# Reading a minibinder's interface with a bacterial toxin

The target is a bacterial toxin.

Target sequence: MYFEWDDEKNNLLKSDSTRQNISFESVVIALTKEENLLDYIDSPTHNGQKCYVININDYVYIVPFVQEGNKIFLETIYSSRKYTKYYLNK

Starting binder sequence: MSPEARKLDRLQELAAQGDREALFELAREAINGFNELAPESEENEEDFYHVVDVRDDAMDGKITAAEGHERIKGIYEKHRDTLIEFLRRLAQ

This is the structural model for those sequences.
């Protein structure tokens, strides 16, 4: 199983302080540890997609993705105050 | 009309005319305002994600700033009081 993404989107994410500069590499690293994957949910904005709900540095991120065979394409990253409060009690 | 309401209206007018910097500044203020002040609900979470998606598409050149503003202006109208309050807190 391997991850892919759009490099231009990743550059945008790296430069976006409103999402704490979290990148797709940050997501992949987080997913190497079972405890960082908090849930799977249906995407609220992208029909037919699932999202990882992940803990990175004590904050929760929602990561919509599409899986095709062994390839997982990461679409974007949202920071979530709601899910940080819900899953991490902050 | 407060200075914060005038700023919000000015940014929206400029974004509607295609000003990319206005679109991005308005989206940034909305994203931060949602994170700080918006009540937690499924609807508000969806509105937040939509603003992020539109701002990203405009940054990537997939849509114009005017098209982007057209897609999200209803969200700004719905959350006007929250956005004005957020801007007021920044001015403190």
């Amino acid at each position: 199983m391997y991850f892919e993404w759009d490099d231009e989107k990743n550059n945008l994410l790296k430069s976006d302080s409103t999402r704490q500069n979290i990148s797709f590499e940050s997501v992949v690293i987080a997913l190497t540890k079972e405890e960082n994957l908090l849930d799977y949910i249906d995407s609220p904005t992208h029909n037919g997609q699932k999202c990882y709900v992940i803990n990175i540095n004590d904050y929760v991120y929602i990561v919509p993705f599409v899986q095709e065979g062994n390839k997982i394409f990461l679409e974007t990253i949202y920071s979530s105050r709601k899910y940080t409060k819900y899953y991490l009690n902050k | 009309m407060s200075p914060e309401a005038r700023k919000l209206d000015r940014l929206q007018e400029l974004a509607a005319q295609g000003d990319r910097e206005a679109l991005f500044e308005l989206a940034r203020e909305a994203i931060n305002g949602f994170n700080e002040l918006a009540p937690e609900s499924e609807e508000n979470e969806e509105d937040f994600y939509h603003v992020v998606d539109v701002r990203d598409d405009a940054m990537d050149g997939k849509i114009t700033a005017a098209e982007g503003h057209e897609r999200i202006k209803g969200i700004y109208e719905k959350h006007r009081d929250t956005l004005i309050e957020f801007l007021r807190r920044l001015a403190q």

Every structure and outcome here reflects a computer model's view of the interface, not a laboratory measurement.

## 1. N35S + E40V

The starting binder is our first template, the design each variant must beat. Its Asn35, in helix 2, makes a backbone hydrogen bond to target Arg81, and its loop residue Glu40 forms a salt bridge with target Lys85. Does N35S + E40V do anything to binding?

Result: Yes, predicted binding is far weaker, and the template stays. The variant cannot be placed reliably on the target. Valine cannot form the salt bridge and serine has less reach than asparagine, so either substitution could be responsible.

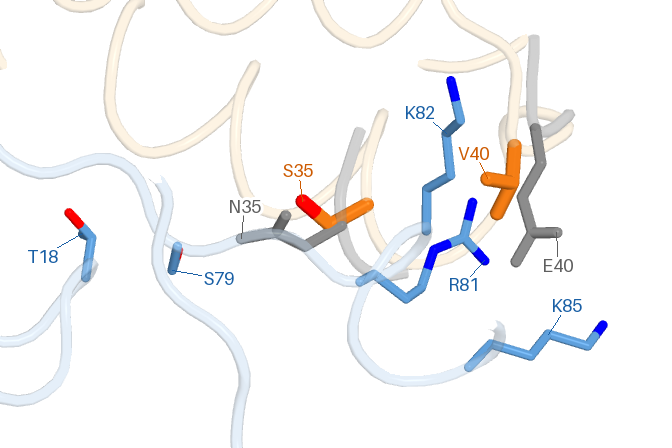
N35S + E40V laid onto the template's pose near target Arg81 and Lys85, with old side chains gray, new ones orange and target residues blue. In every panel, a dashed line is a polar contact in that particular model; only those that persist from model to model count as bonds in the text.

## 2. D53A

Binder Asp53, in helix 3, rests against target Tyr78 and hydrogen-bonds to it. Does the D53A variant bind more tightly or more loosely than the template?

Result: Far more loosely, the prediction says, so it is set aside. No convincing complex emerges. Alanine's side chain cannot hydrogen-bond, and this particular template may depend on that link to the tyrosine.

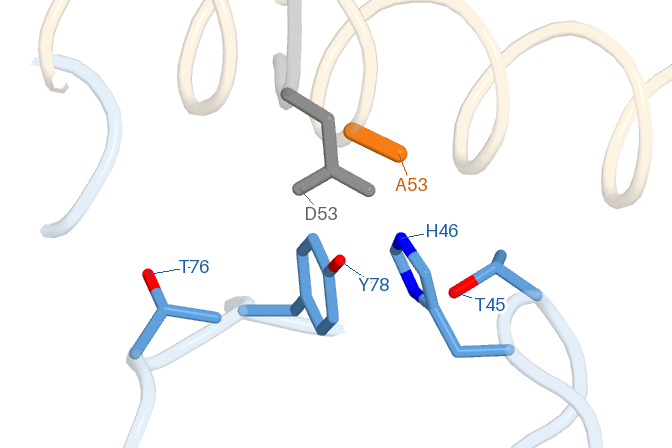
D53A with target Thr45, His46, Thr76 and Tyr78.

## 3. R28S

Binder Arg28, in helix 2, only grazes target Thr18. Is R28S something you would regret ordering?

Result: No, predicted binding improves greatly, and R28S joins the template. Serine also just brushes target Thr18, but binder Arg55 gains a hydrogen bond to that residue. Removing a long, positive side chain may ease crowding or repulsion near the target loop bearing Thr18 and Arg19.

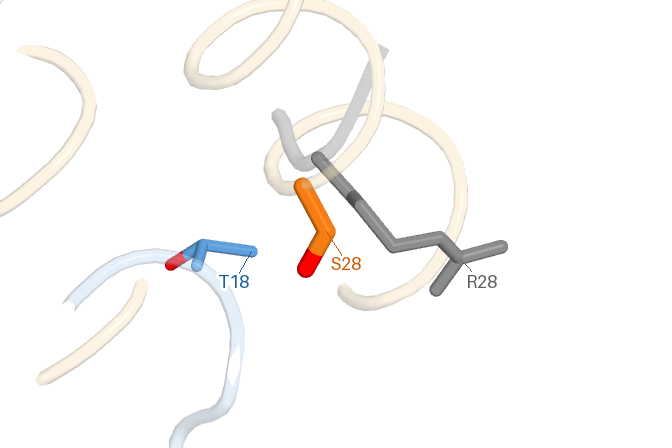
R28S beside target Thr18.

## 4. N35E + D56Y

Binder Asn35 bonds through its backbone to target Arg81. In helix 3, binder Asp56 forms salt bridges with target Lys9 and Arg19, touches Leu12 and sits near the like-charged Asp16. Does N35E + D56Y affect binding?

Result: Yes, modelled binding weakens sharply, and neither substitution is kept. There is no dependable pose to inspect. Trading the aspartate's charge for a bulky ring could be costly, though the new charge at position 35 may also contribute.

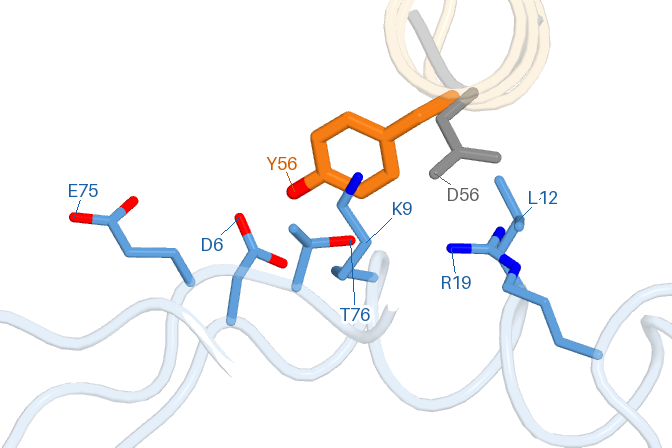
D56Y laid onto the template's pose near target Lys9, Leu12 and Arg19.

## 5. D56M

Here binder Asp56, the partner of target Lys9 and Arg19, changes alone. Is binding tighter or looser with D56M?

Result: Much looser by prediction, so Asp56 remains. The binder finds no clear placement. Methionine could in principle lie against target Leu12, but that probably cannot replace the attraction between opposite charges.

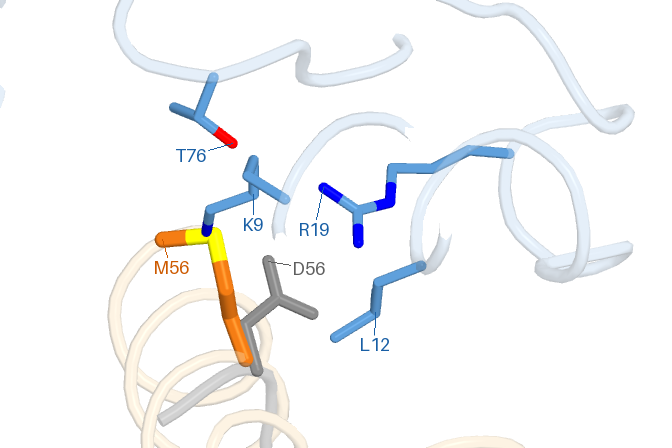
D56M laid onto the template's pose among target Lys9, Leu12, Arg19 and Thr76.

## 6. E45W

Binder Glu45, in helix 3, lies against target Lys82. Would you regret ordering E45W?

Result: Probably; predicted binding gets worse, and the template stands. Tryptophan contacts target Tyr83 instead. Around target Arg81, binder Ala38 loses its backbone hydrogen bond, Glu40 loses a salt bridge and Asn35 rearranges its contacts. Accommodating the large ring seems to disturb this polar network.

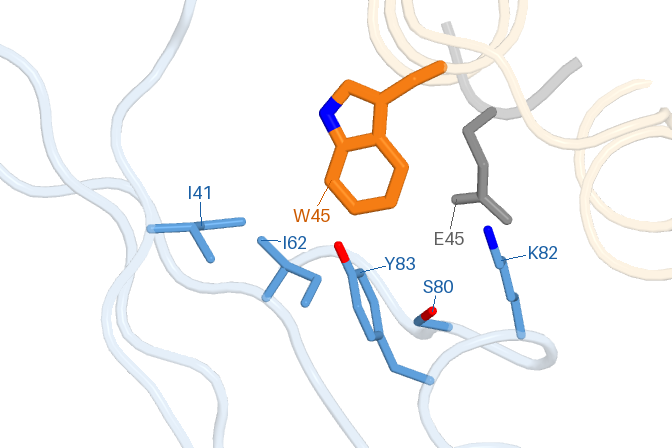
E45W with target Ser80, Lys82 and Tyr83.

## 7. D53A

In the template carrying Ser28, binder Asp53 still touches and hydrogen-bonds to target Tyr78. Does D53A change binding in this setting?

Result: Yes, predicted binding is far stronger, and D53A is carried forward. The binder shifts, setting Ala53 against target Thr45. Binder Arg20 gains a salt bridge with target Glu8, and binder Phe24 meets target Leu12 and Leu13. In exchange, binder Arg55 leaves target Asp16 and Thr18, and binder Asp56 leaves target Leu12.

Losing the bond to the tyrosine may free the binder to settle in a better position. This sequence differs from variant 2 only at position 28, so the benefit of alanine depends on R28S.

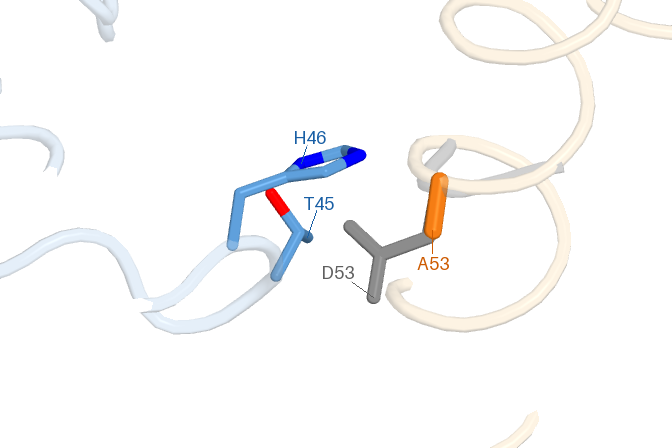
D53A near target Thr45 and His46, with the old binder laid onto the new pose.

## 8. I31L + N35M

Binder Ile31, in helix 2, lightly brushes target Tyr78 and Ser79. Binder Asn35 now hydrogen-bonds with target Ser79 and Arg81, including their backbones, and nestles against Ser80. Does I31L + N35M tighten or loosen binding?

Result: It is expected to loosen it greatly, and the pair is dropped. No trustworthy pose results. Methionine cannot reproduce asparagine's side-chain hydrogen bonds, a plausible cause, but the effect of leucine cannot be separated out.

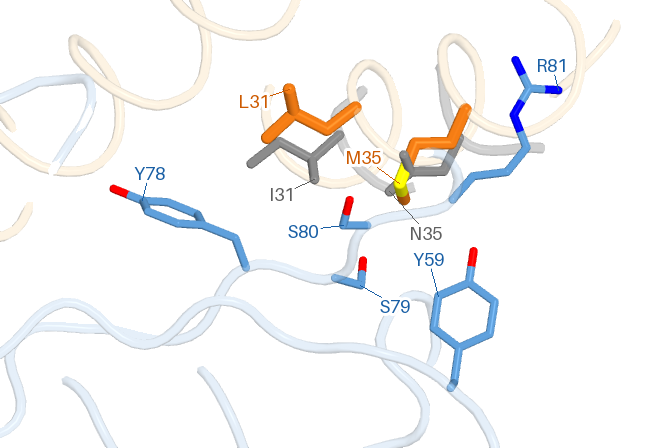
I31L + N35M with target Tyr78, Ser79, Ser80 and Arg81.

## 9. D56M

In the shifted pose, binder Asp56 keeps its salt bridge with target Lys9, touches His46 and Thr76, and lies near the negative Glu75. Is D56M an order you would regret here?

Result: Probably; computed binding is far worse, and the template is unchanged. Once more the complex is poorly defined. Pairing with target Lys9 is common to both template poses and may outweigh repulsion from nearby acidic residues.

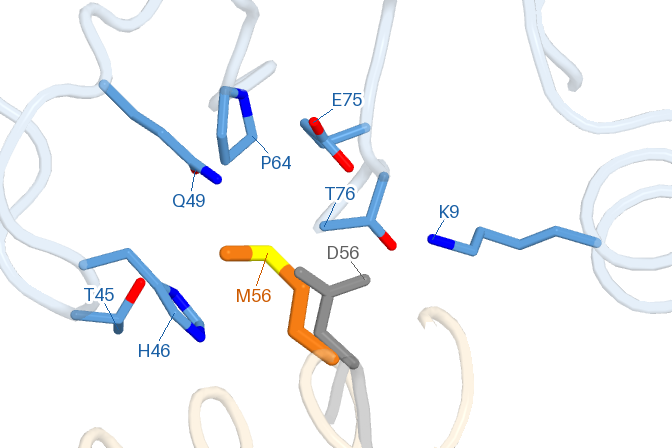
D56M laid onto the template's pose near target Lys9, His46, Glu75 and Thr76.

## 10. V52L

Binder Val52, in helix 3, sits against target Thr45 and Tyr78. Does V52L make any difference to binding?

Result: Yes, predicted binding falls steeply, so valine stays. The variant has no reliable docking position. Leucine is also hydrophobic but longer and differently branched, which suggests a snug site where shape matters.

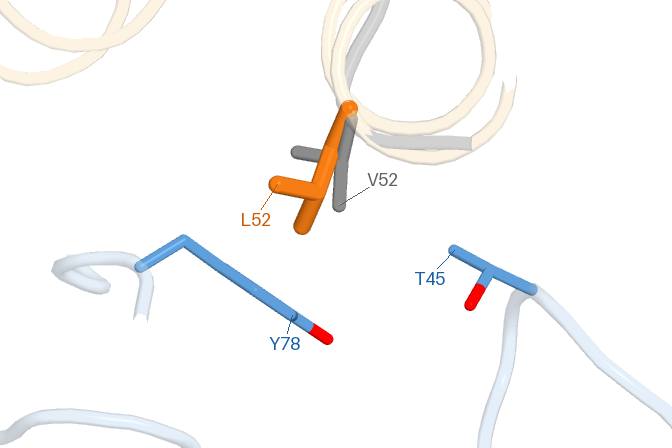
V52L laid onto the template's pose beside target Thr45 and Tyr78.

## 11. A53N

Binder Ala53 touches target Thr45. Does the A53N variant hold on more tightly or more loosely?

Result: Far more loosely in the model, and alanine is retained. Asparagine restores the hydrogen bond to target Tyr78, and the pose shifts. Binder Arg55 returns to target Asp16 and Thr18, while binder Arg20 and Phe24 lose target Glu8, Leu12 and Leu13. Like aspartate, asparagine appears to favor the earlier arrangement, gaining a hydrogen bond at the expense of better contacts elsewhere.

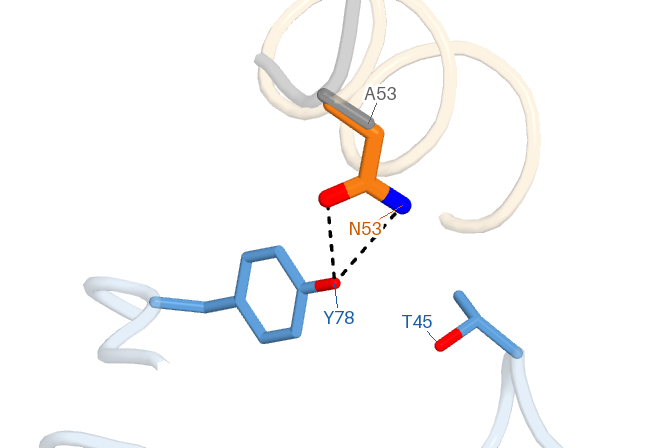
A53N near target Thr45 and Tyr78, with the old binder laid onto the new pose.

## 12. E29I + F34I

In helix 2, binder Glu29 hydrogen-bonds to target Ser17, and binder Phe34 scarcely reaches target Arg81. Would ordering E29I + F34I be cause for regret?

Result: No, predicted binding improves, and both enter the template. The isoleucines make only glancing contact, Ile29 with target Thr18 and Ile34 with target Arg81. However, binder Asn35 and Glu36 gain hydrogen bonds to target Tyr59, and the Glu36 backbone bonds to target Arg81. Binder Asn35 loses its bond to the backbone of target Ser79, and binder Glu40 packs less closely with target Lys85.

The gain may come from a subtle reseating of helix 2, and neither substitution can be credited alone.

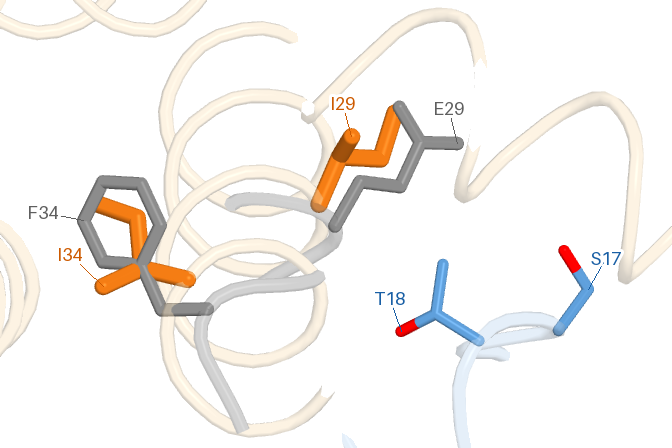
E29I + F34I with target Ser17 and Thr18.

## 13. L90R

Binder Leu90, in helix 4, leans on target Thr18. Does L90R do anything to binding?

Result: Not really; it is predicted to be neutral, and leucine stays. Arginine keeps the contact and adds a hydrogen bond to the backbone of target Thr18, but brings positive charge near target Arg19. Binder Asn32 also loses packing with target Thr18, and binder Glu36 its bond to target Tyr59. Gains and losses plausibly cancel.

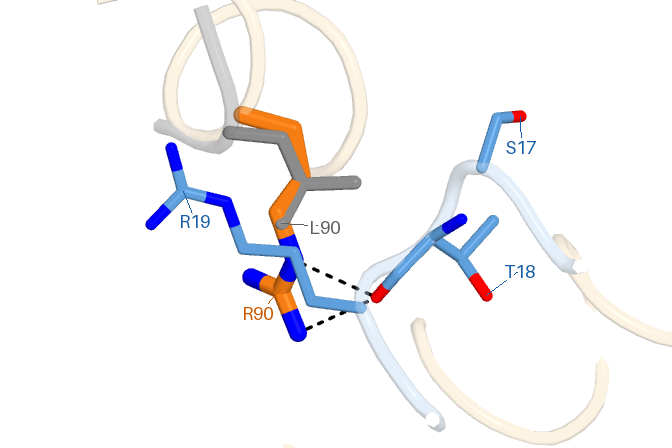
L90R beside target Ser17, Thr18 and Arg19.

## 14. E40D

Binder Glu40 forms a salt bridge with target Lys85. Is the E40D variant a tighter or looser binder?

Result: Neither; it is expected to bind about as well, and the template keeps glutamate. Aspartate pairs with both Arg81 and Lys85 on the target. Negative charge at either length seems to suit this patch, and the added bridge brings no clear benefit.

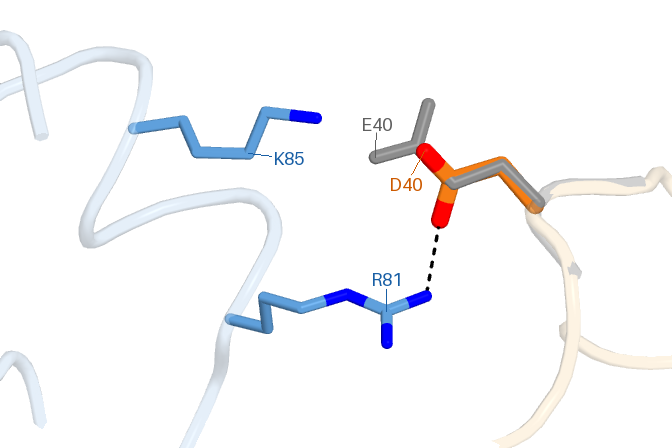
E40D with target Arg81 and Lys85.

## 15. D60M

Binder Asp60, in helix 3, pairs with target Lys9 while lying near the like-charged Glu75. Would you be sorry to have ordered D60M?

Result: Probably; modelled binding worsens, so aspartate remains. Methionine lies against target Glu8, Lys9 and Leu12, but the pose shifts. Binder Arg20 loses target Glu8, binder Glu21 and Phe24 lose target Leu12, and binder Arg55 moves back to target Asp16 and Thr18, close to the positive Arg19. The lost salt bridge may have helped hold the preferred pose.

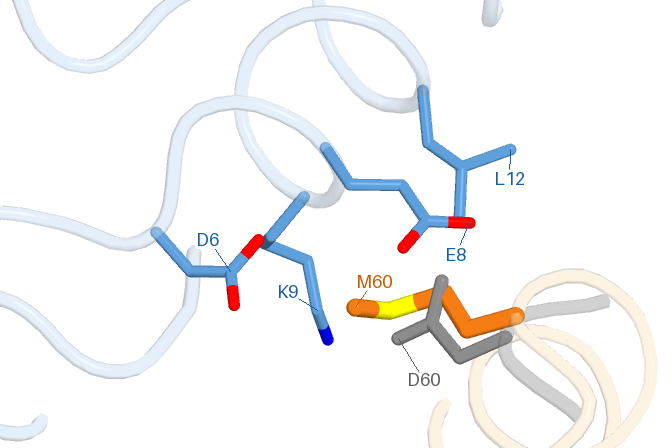
D60M near target Glu8, Lys9 and Leu12, with the old binder laid onto the new pose.

## 16. R20K + F24V

In helix 2, binder Arg20 forms a salt bridge with target Glu8, and binder Phe24 covers target Leu12 and Leu13. Does R20K + F24V alter binding?

Result: Yes, predicted binding is much weaker, and the template stands. Lysine preserves the salt bridge, while valine reaches only Leu12. Binder Glu21 loses target Leu12, and binder Arg55 its hydrogen bond to target Thr76. New contacts from binder Ser28 to target Asp16 and binder Met59 to target Leu13 apparently fail to compensate. Reduced hydrophobic coverage is a likely cause, though lysine may share the blame.

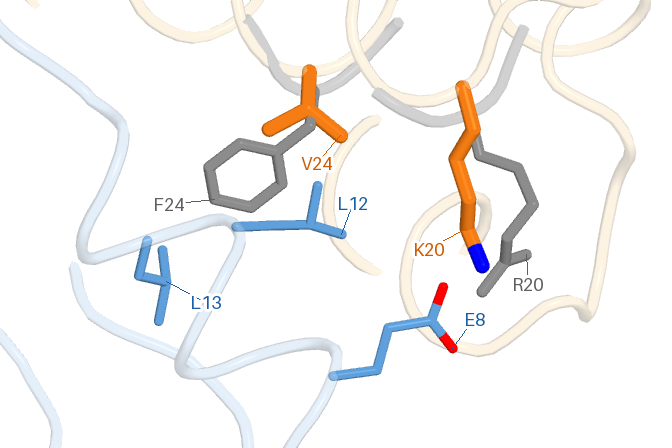
R20K + F24V with target Glu8, Leu12 and Leu13.

## What this target wants from a binder

The best design is variant 12, carrying R28S + E29I + F34I + D53A. It has a well-defined modelled interface and is predicted to bind far better than the start.

Final binder sequence: MSPEARKLDRLQELAAQGDREALFELASIAINGINELAPESEENEEDFYHVVAVRDDAMDGKITAAEGHERIKGIYEKHRDTLIEFLRRLAQ

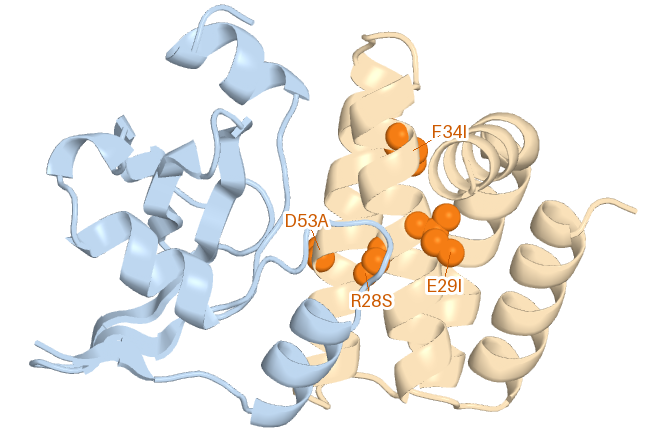
The final complex, with the target pale blue, the binder pale orange and side chains that differ from the start as orange spheres.

Along the target helix bearing Glu8, Lys9, Leu12 and Leu13, the predictions favor complementary charges beside hydrophobic cover. Binder Asp56 and Asp60 pair with the lysine, and methionine at either position does worse. Binder Arg20 and Phe24 meet the glutamate and leucines, although their importance is tested only jointly.

Against target Thr45 and Tyr78, they favor compact nonpolar side chains: valine at binder position 52 and alanine at 53, the latter with serine rather than arginine at 28. Around target Tyr59, Ser79, Arg81 and Lys85, they favor polar partners, with binder Asn35 supplying hydrogen bonds and either acidic residue serving at 40. Every variant replacing Asn35 fares poorly, but each also carries another substitution.

The predictions argue against extra bulk at binder positions 45 and 52, against removing the charges at 56 and 60, and, once Ser28 is present, against aspartate or asparagine at 53, whose hydrogen bond accompanies a less favorable pose.